The target is a PIN domain-containing protein.

Target sequence: MDLIYLDYNCFQRRFDDTSQIKIQLEALACEEIFLRAEIEQIQLAWSFMHEDETLLCPFPNRMNVAFILSTLCKIRIGPDDKIYECALEYQRKSRITPKDALHLASANFIGADYFLSCDNRLLNQAKRLELEIVISNPVDYIRLEDI

Starting binder sequence: MKNLSEEEYEEYSELSFEATLYMHGINPEEAREILKSGDEEKILELIERALENERLKKYRGRLEKFKKFIEKIIEKEK

Computed backbone of the complex, before any changes:
Amino acid sequence: MDLIYLDYNCFQRRFDDTSQIKIQLEALACEEIFLRAEIEQIQLAWSFMHEDETLLCPFPNRMNVAFILSTLCKIRIGPDDKIYECALEYQRKSRITPKDALHLASANFIGADYFLSCDNRLLNQAKRLELEIVISNPVDYIRLEDI
Amino acid sequence: MKNLSEEEYEEYSELSFEATLYMHGINPEEAREILKSGDEEKILELIERALENERLKKYRGRLEKFKKFIEKIIEKEK
Repeated sequence: MDLIYLDYNCFQRRFDDTSQIKIQLEALACEEIFLRAEIEQIQLAWSFMHEDETLLCPFPNRMNVAFILSTLCKIRIGPDDKIYECALEYQRKSRITPKDALHLASANFIGADYFLSCDNRLLNQAKRLELEIVISNPVDYIRLEDI
Repeated sequence: MKNLSEEEYEEYSELSFEATLYMHGINPEEAREILKSGDEEKILELIERALENERLKKYRGRLEKFKKFIEKIIEKEK
């Protein structure tokens, strides 16, 4: 059973400009991933980073959707000095932002099999870190599982 | 922090997590609680304390940017 850490954009992709086919495909892929979690085919994580991003969000509709989806994320990650230290190391090795580094460090902390994100810049930056975690777009994840 | 545009929300989010990461060796839980509160005055007080901390001097440029962002939001709301 795959253990998957989703970047925050995966919780919110439905609210982006889905008139663009790439964004529409990513939103659908994220919805399929949440369905697989609901039927217990995969495990999803919800970290203090997801919680904090949601609480900072000034858009009630987006905040409510994120909290609803969090109920499908059975692996819970609290703040930890090891996560902060790991995030600083990722920043020393790359130009990854603090927010992205904290997400990736949280995924590392739980030994996630996959880190999925719709942000191509982050995907490229994270791949350069040569992590054990598989770094992928959610569309690509869904395609691999269907093969 | 209730009337942020989408662009302002993204900037606030990035600056907030950056500040939290830099303060992890001091009191990251207090920082997280203040930043989540959205209380601009408490956020400014937090940043000003961080700016006076010698252990954080290499981050002063980024913390000054965060301070200016919050000051801009406070001024906009007047």

All structures and effects on binding described here are computed predictions, not laboratory measurements.

## Glycine at 21

The binder's L21 nestles among the target's Y84, A87, L88, P98 and L102. What happens with L to G at position 21?

The mutation is predicted to be strongly deleterious, so the starting design remains the template, the best design so far and the basis for each new mutant. No reliable bound arrangement emerges. Glycine probably empties a hydrophobic pocket and may also loosen the binder's first helix.

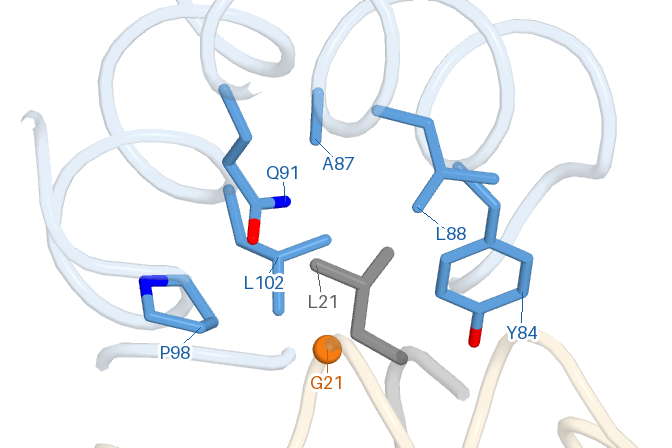
L to G at position 21, with the old side chain gray, the new residue orange, and target residues including Y84, L88 and P98 blue. In every panel, a dashed line is a polar contact in that particular model; the description keeps to bonds found in a majority of the models.

## Changing 17, 21 and 36

Near L21, the binder's F17 touches target M49, D52, E53, L56, K99 and L102, while its K36 forms a salt bridge with target D52. What about F to I at position 17, L to F at position 21 and K to E at position 36?

Together they are predicted to be highly deleterious, and the binder cannot be placed with confidence. Phenylalanine may crowd the leucine's pocket, and glutamate may repel D52, but their effects cannot be separated.

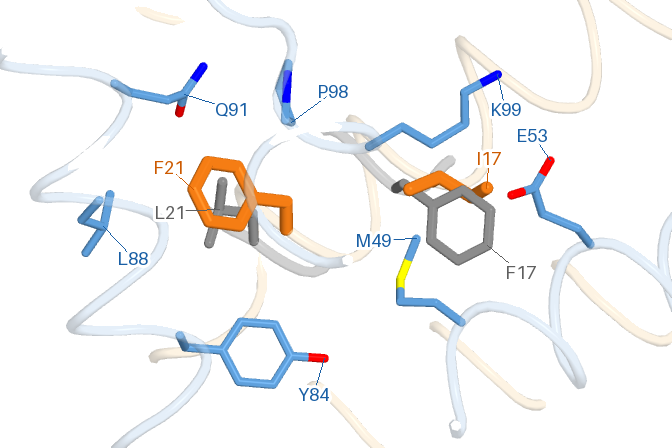
F to I at position 17 and L to F at position 21, near target M49, E53, Y84 and L88.

## Lysine at 5

Binder S5 sits in a loop and only grazes target F59. Does S to K at position 5 matter?

It is predicted to be neutral, and the template stays. Lysine brushes F59 just as lightly, suggesting that this position is peripheral.

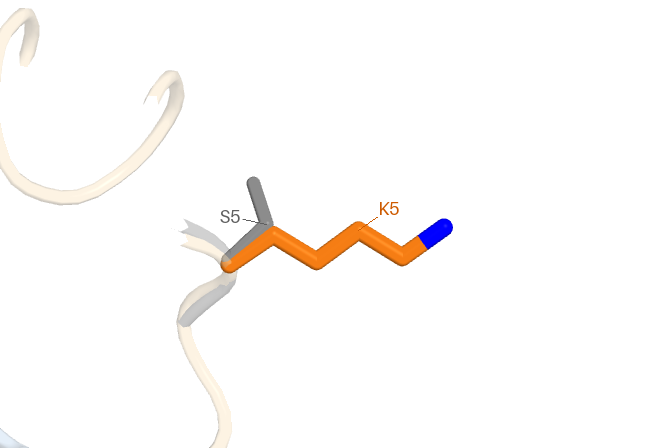
S to K at position 5, with no target residue near enough to show.

## Lysine at 14

On the binder's first helix, E14 makes a salt bridge with target K99. How does E to K at position 14 fare?

Reversing the charge is predicted to be deleterious. The new lysine finds no lasting partner, probably because an attraction to K99 has become a repulsion.

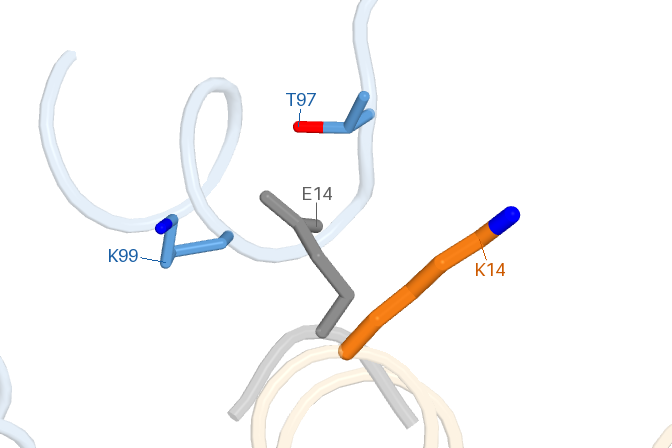
E to K at position 14, beside target T97 and K99.

## Phenylalanine at 22

Binder Y22 skims target Q91 and P98. What comes of removing its hydroxyl with Y to F at position 22?

The predicted effect is deleterious. Phenylalanine makes no steady contact, and the neighbouring L21 loses touch with target L102. The hydroxyl may help seat this part of the helix.

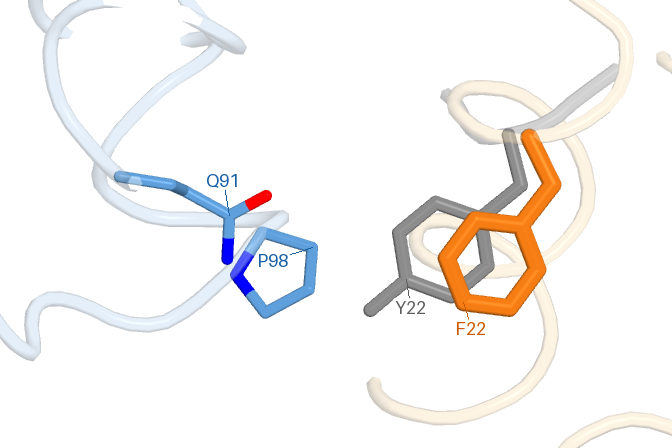
Y to F at position 22, near target Q91 and P98.

## Arginine at 36

From the binder's second helix, K36 lies against target L55 and pairs with D52. What does K to R at position 36 do?

This mutant is predicted to be beneficial and becomes the template. Arginine keeps the same partners, while binder E29 gains contact with target P79. Its broader charged group may hold the helix at a more suitable angle.

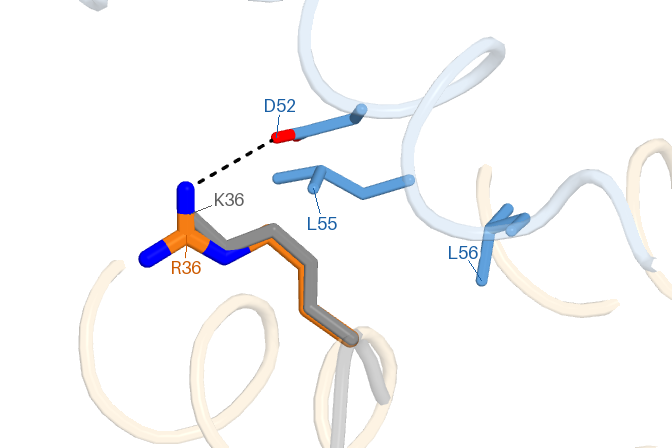
K to R at position 36, with target D52, L55 and L56.

## Phenylalanine at 59

Y59, in the binder's fourth helix, just reaches target L88. Does Y to F at position 59 make a difference?

It is predicted to be deleterious. The faint contact disappears, as does the one between binder E29 and target P79. These small changes do not clearly explain the result.

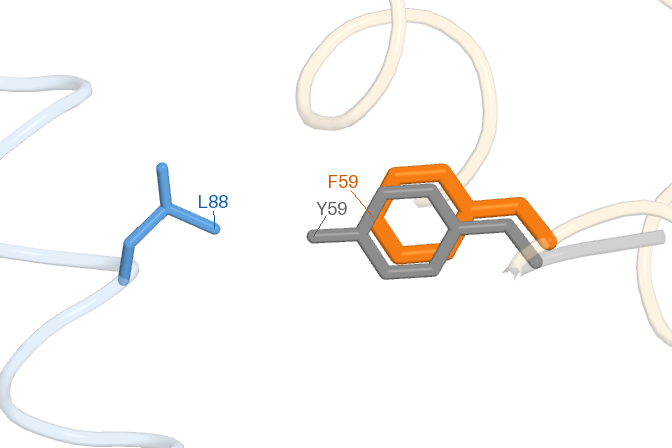
Y to F at position 59, near target L88.

## Alanine at 32

Binder R32, on the second helix, rests on target F48 and forms a salt bridge with D52. What follows from R to A at position 32?

Trimming the side chain is predicted to be deleterious. Alanine reaches neither partner, and binder T20, H24 and E29 lose contacts too. Arginine therefore seems to steady a wider stretch of the interface.

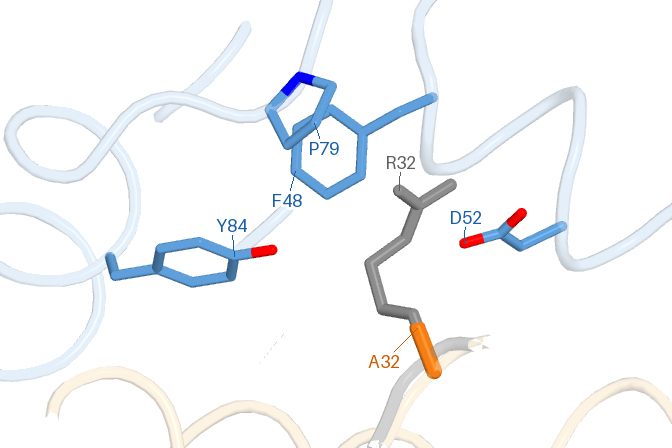
R to A at position 32, with target F48, D52, P79 and Y84.

## Asparagine at 20

Binder T20 leans against target Y84 from the first helix. How does T to N at position 20 compare?

The swap is predicted to be beneficial, and N20 joins R36 in the template. Its amide hydrogen-bonds to Y84, a plausible source of the gain. Binder R36 also adds a salt bridge to target E51 while leaving L55, and binder P28 and E29 lose their contacts.

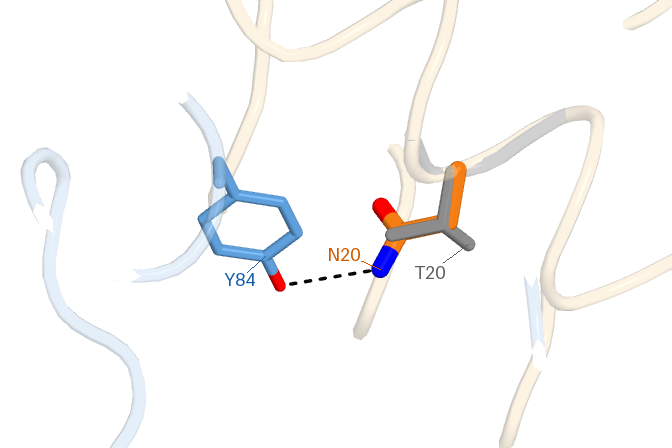
T to N at position 20, beside target Y84.

## Valine at 24

One turn along, binder H24 touches target D81 and Y84. What is the effect of H to V at position 24?

Valine is predicted to be deleterious here. It contacts target Y84 and L88, and binder P28 returns to Y84, but the D81 contact is gone. Extra hydrophobic packing apparently cannot replace a polar ring beside that aspartate.

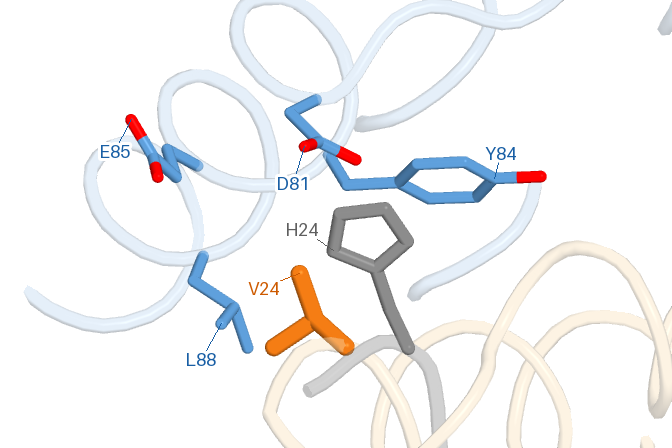
H to V at position 24, among target D81, Y84, E85 and L88.

## Tryptophan at 9

Binder Y9 lies across target L56, C57 and P58 and hydrogen-bonds to the backbone of E53. What changes with Y to W at position 9?

The larger ring is predicted to be neutral, so the template keeps tyrosine. Tryptophan preserves those interactions and adds target Y8 and F59, while binder S13 loses its hydrogen bond to target K99. Gains and losses may cancel.

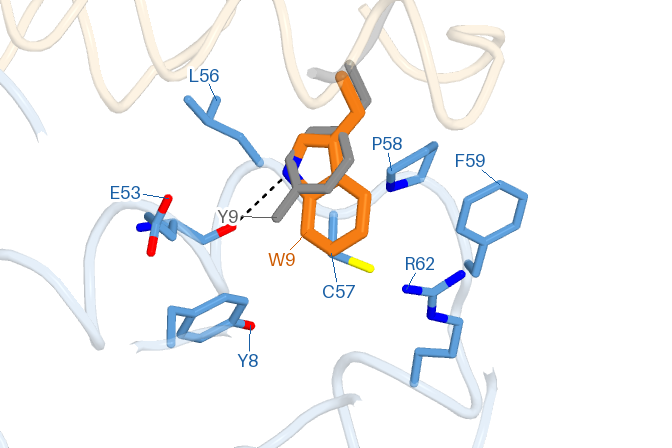
Y to W at position 9, near target Y8, E53, L56, C57, P58 and F59.

## Aspartate at 13

In the template, S13 hydrogen-bonds to target K99. How does S to D at position 13 play out?

The added charge is predicted to be deleterious. Aspartate forms a salt bridge with K99 but also sits close to the target's negative E53. That repulsion may shift the helix, since binder L4, E6 and Y9 each lose an interaction.

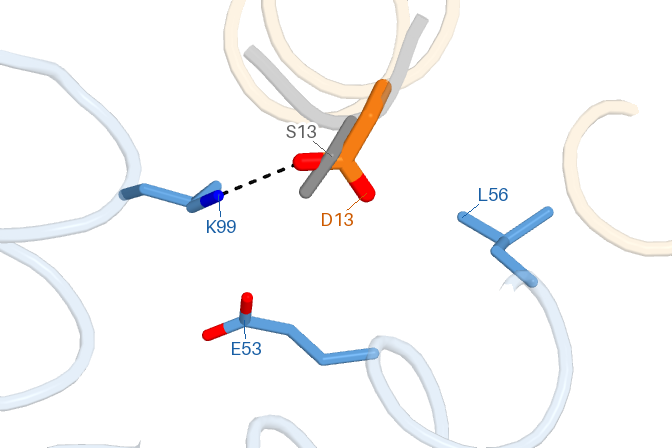
S to D at position 13, with target E53, L56 and K99.

## Changing 6, 13 and 24

Binder E6 touches target F59 and pairs with R62, though it lies near the like-charged D16. Binder S13 bonds to target K99, and H24 meets target D81 and Y84. What results from E to Y at position 6, S to Q at position 13 and H to K at position 24?

The combination is predicted to be deleterious. Tyrosine keeps F59, glutamine touches target E53, and lysine pairs with target E85 while lying against Y84 and L88. The former links to R62, K99 and D81 vanish, and any of these losses could contribute.

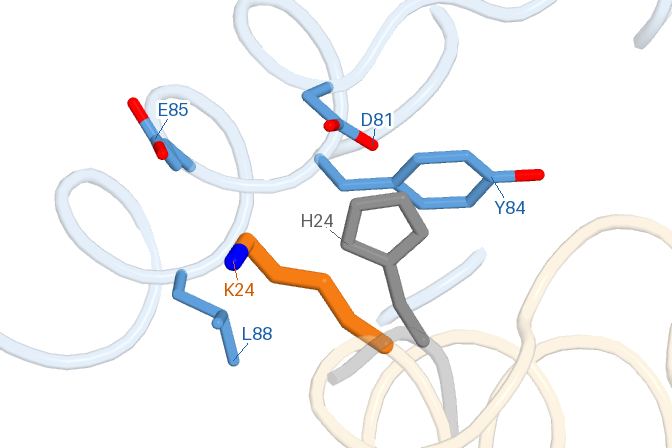
H to K at position 24, near target D81, Y84, E85 and L88.

## Changing 5, 21 and 32

The binder's S5 grazes target F59, its L21 fills the hydrophobic pocket, and its R32 contacts target F48, D52 and P79. What about S to M at position 5, L to Y at position 21 and R to K at position 32?

This mutant is predicted to be severely deleterious, leaving no trustworthy model of the complex. As with the earlier phenylalanine, an aromatic ring at 21 may be too bulky, although neither is tested alone.

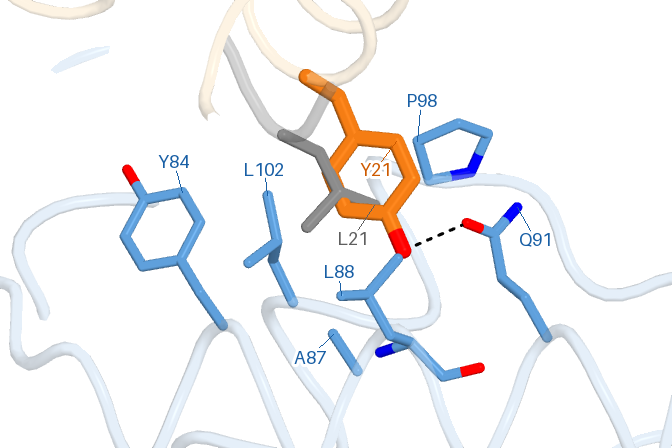
L to Y at position 21, among target Y84, A87, L88, P98 and L102.

## Changing 17, 28 and 78

Binder F17 now touches target M49, D52, E53, K99 and L102, whereas the binder's loop residues P28 and K78 have no regular partners. What do F to A at position 17, P to G at position 28 and K to Q at position 78 bring?

The set is predicted to be beneficial, and all three mutations enter the template. Alanine touches only K99, and both loop positions stay off the target. Binder N20 and E29 gain packing against target Y84 and P79 respectively, while binder S13 loses its hydrogen bond. Removing a bulky ring from largely charged surroundings may let the helices settle, but the loop mutations could also contribute.

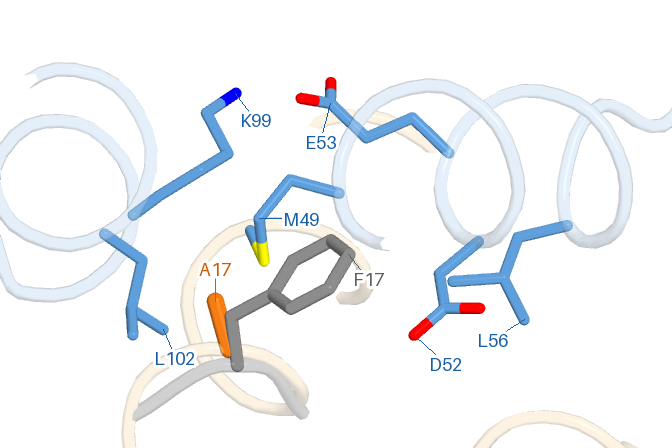
F to A at position 17, near target M49, D52, E53, K99 and L102.

## Changing 5, 16 and 32

Binder S5 and S16 lightly brush target F59 and L56 respectively, and binder R32 still meets F48, D52 and P79. How do S to I at position 5, S to L at position 16 and R to Q at position 32 fare?

Their joint effect is predicted to be deleterious. Neither hydrophobic side chain finds a steady partner, and glutamine hydrogen-bonds to target Y84 in place of arginine's contacts. Binder H24 and R36 also lose their bonds to target D81 and E51. Losing the charge at 32 is a likely cause, consistent with the alanine mutant.

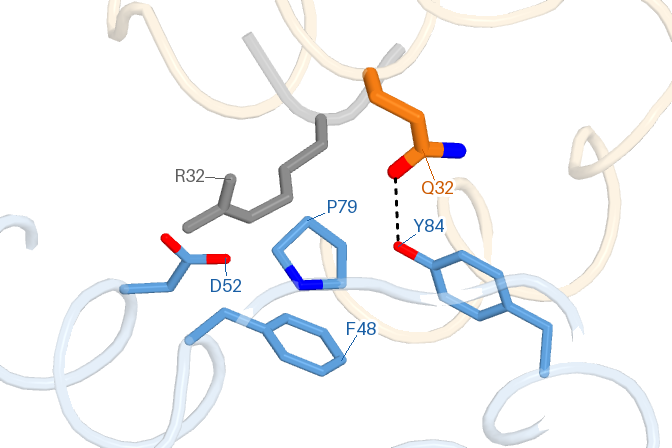
R to Q at position 32, with target F48, D52, P79 and Y84.

## What the target wants

The best design is predicted to be a large improvement on the start. It carries F to A at position 17, T to N at position 20, P to G at position 28, K to R at position 36 and K to Q at position 78.

Final sequence: MKNLSEEEYEEYSELSAEANLYMHGINGEEAREILRSGDEEKILELIERALENERLKKYRGRLEKFKKFIEKIIEKEQ

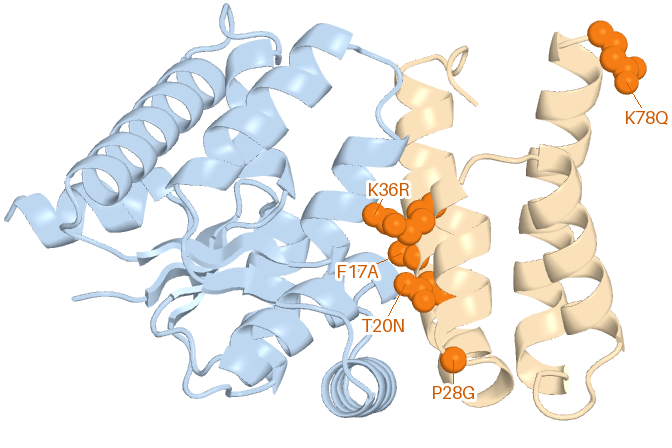
The final complex, with the target pale blue, the binder pale orange and the mutated side chains as orange spheres.

The predictions favor a leucine at binder position 21, seated among target Y84, A87, L88, P98 and L102. Beside it they favor polar side chains, with asparagine at 20 and histidine at 24 hydrogen-bonding to target Y84 and D81. Complementary charges extend the interface: glutamate at 14 faces target K99, and arginines at 32 and 36 share target D52, with the latter also reaching E51.

At binder position 9, either tyrosine or tryptophan suits the target's L56 to P58 stretch. Position 17 can be small, at least alongside the two loop mutations, and the tyrosines at 22 and 59 are preferred over phenylalanine despite their faint contacts.

The predictions argue against glycine at 21, and less certainly against aromatic rings there. They also disfavor lysine at 14, valine at 24, giving up arginine at 32, and aspartate at 13, where a new salt bridge comes with a like charge next door.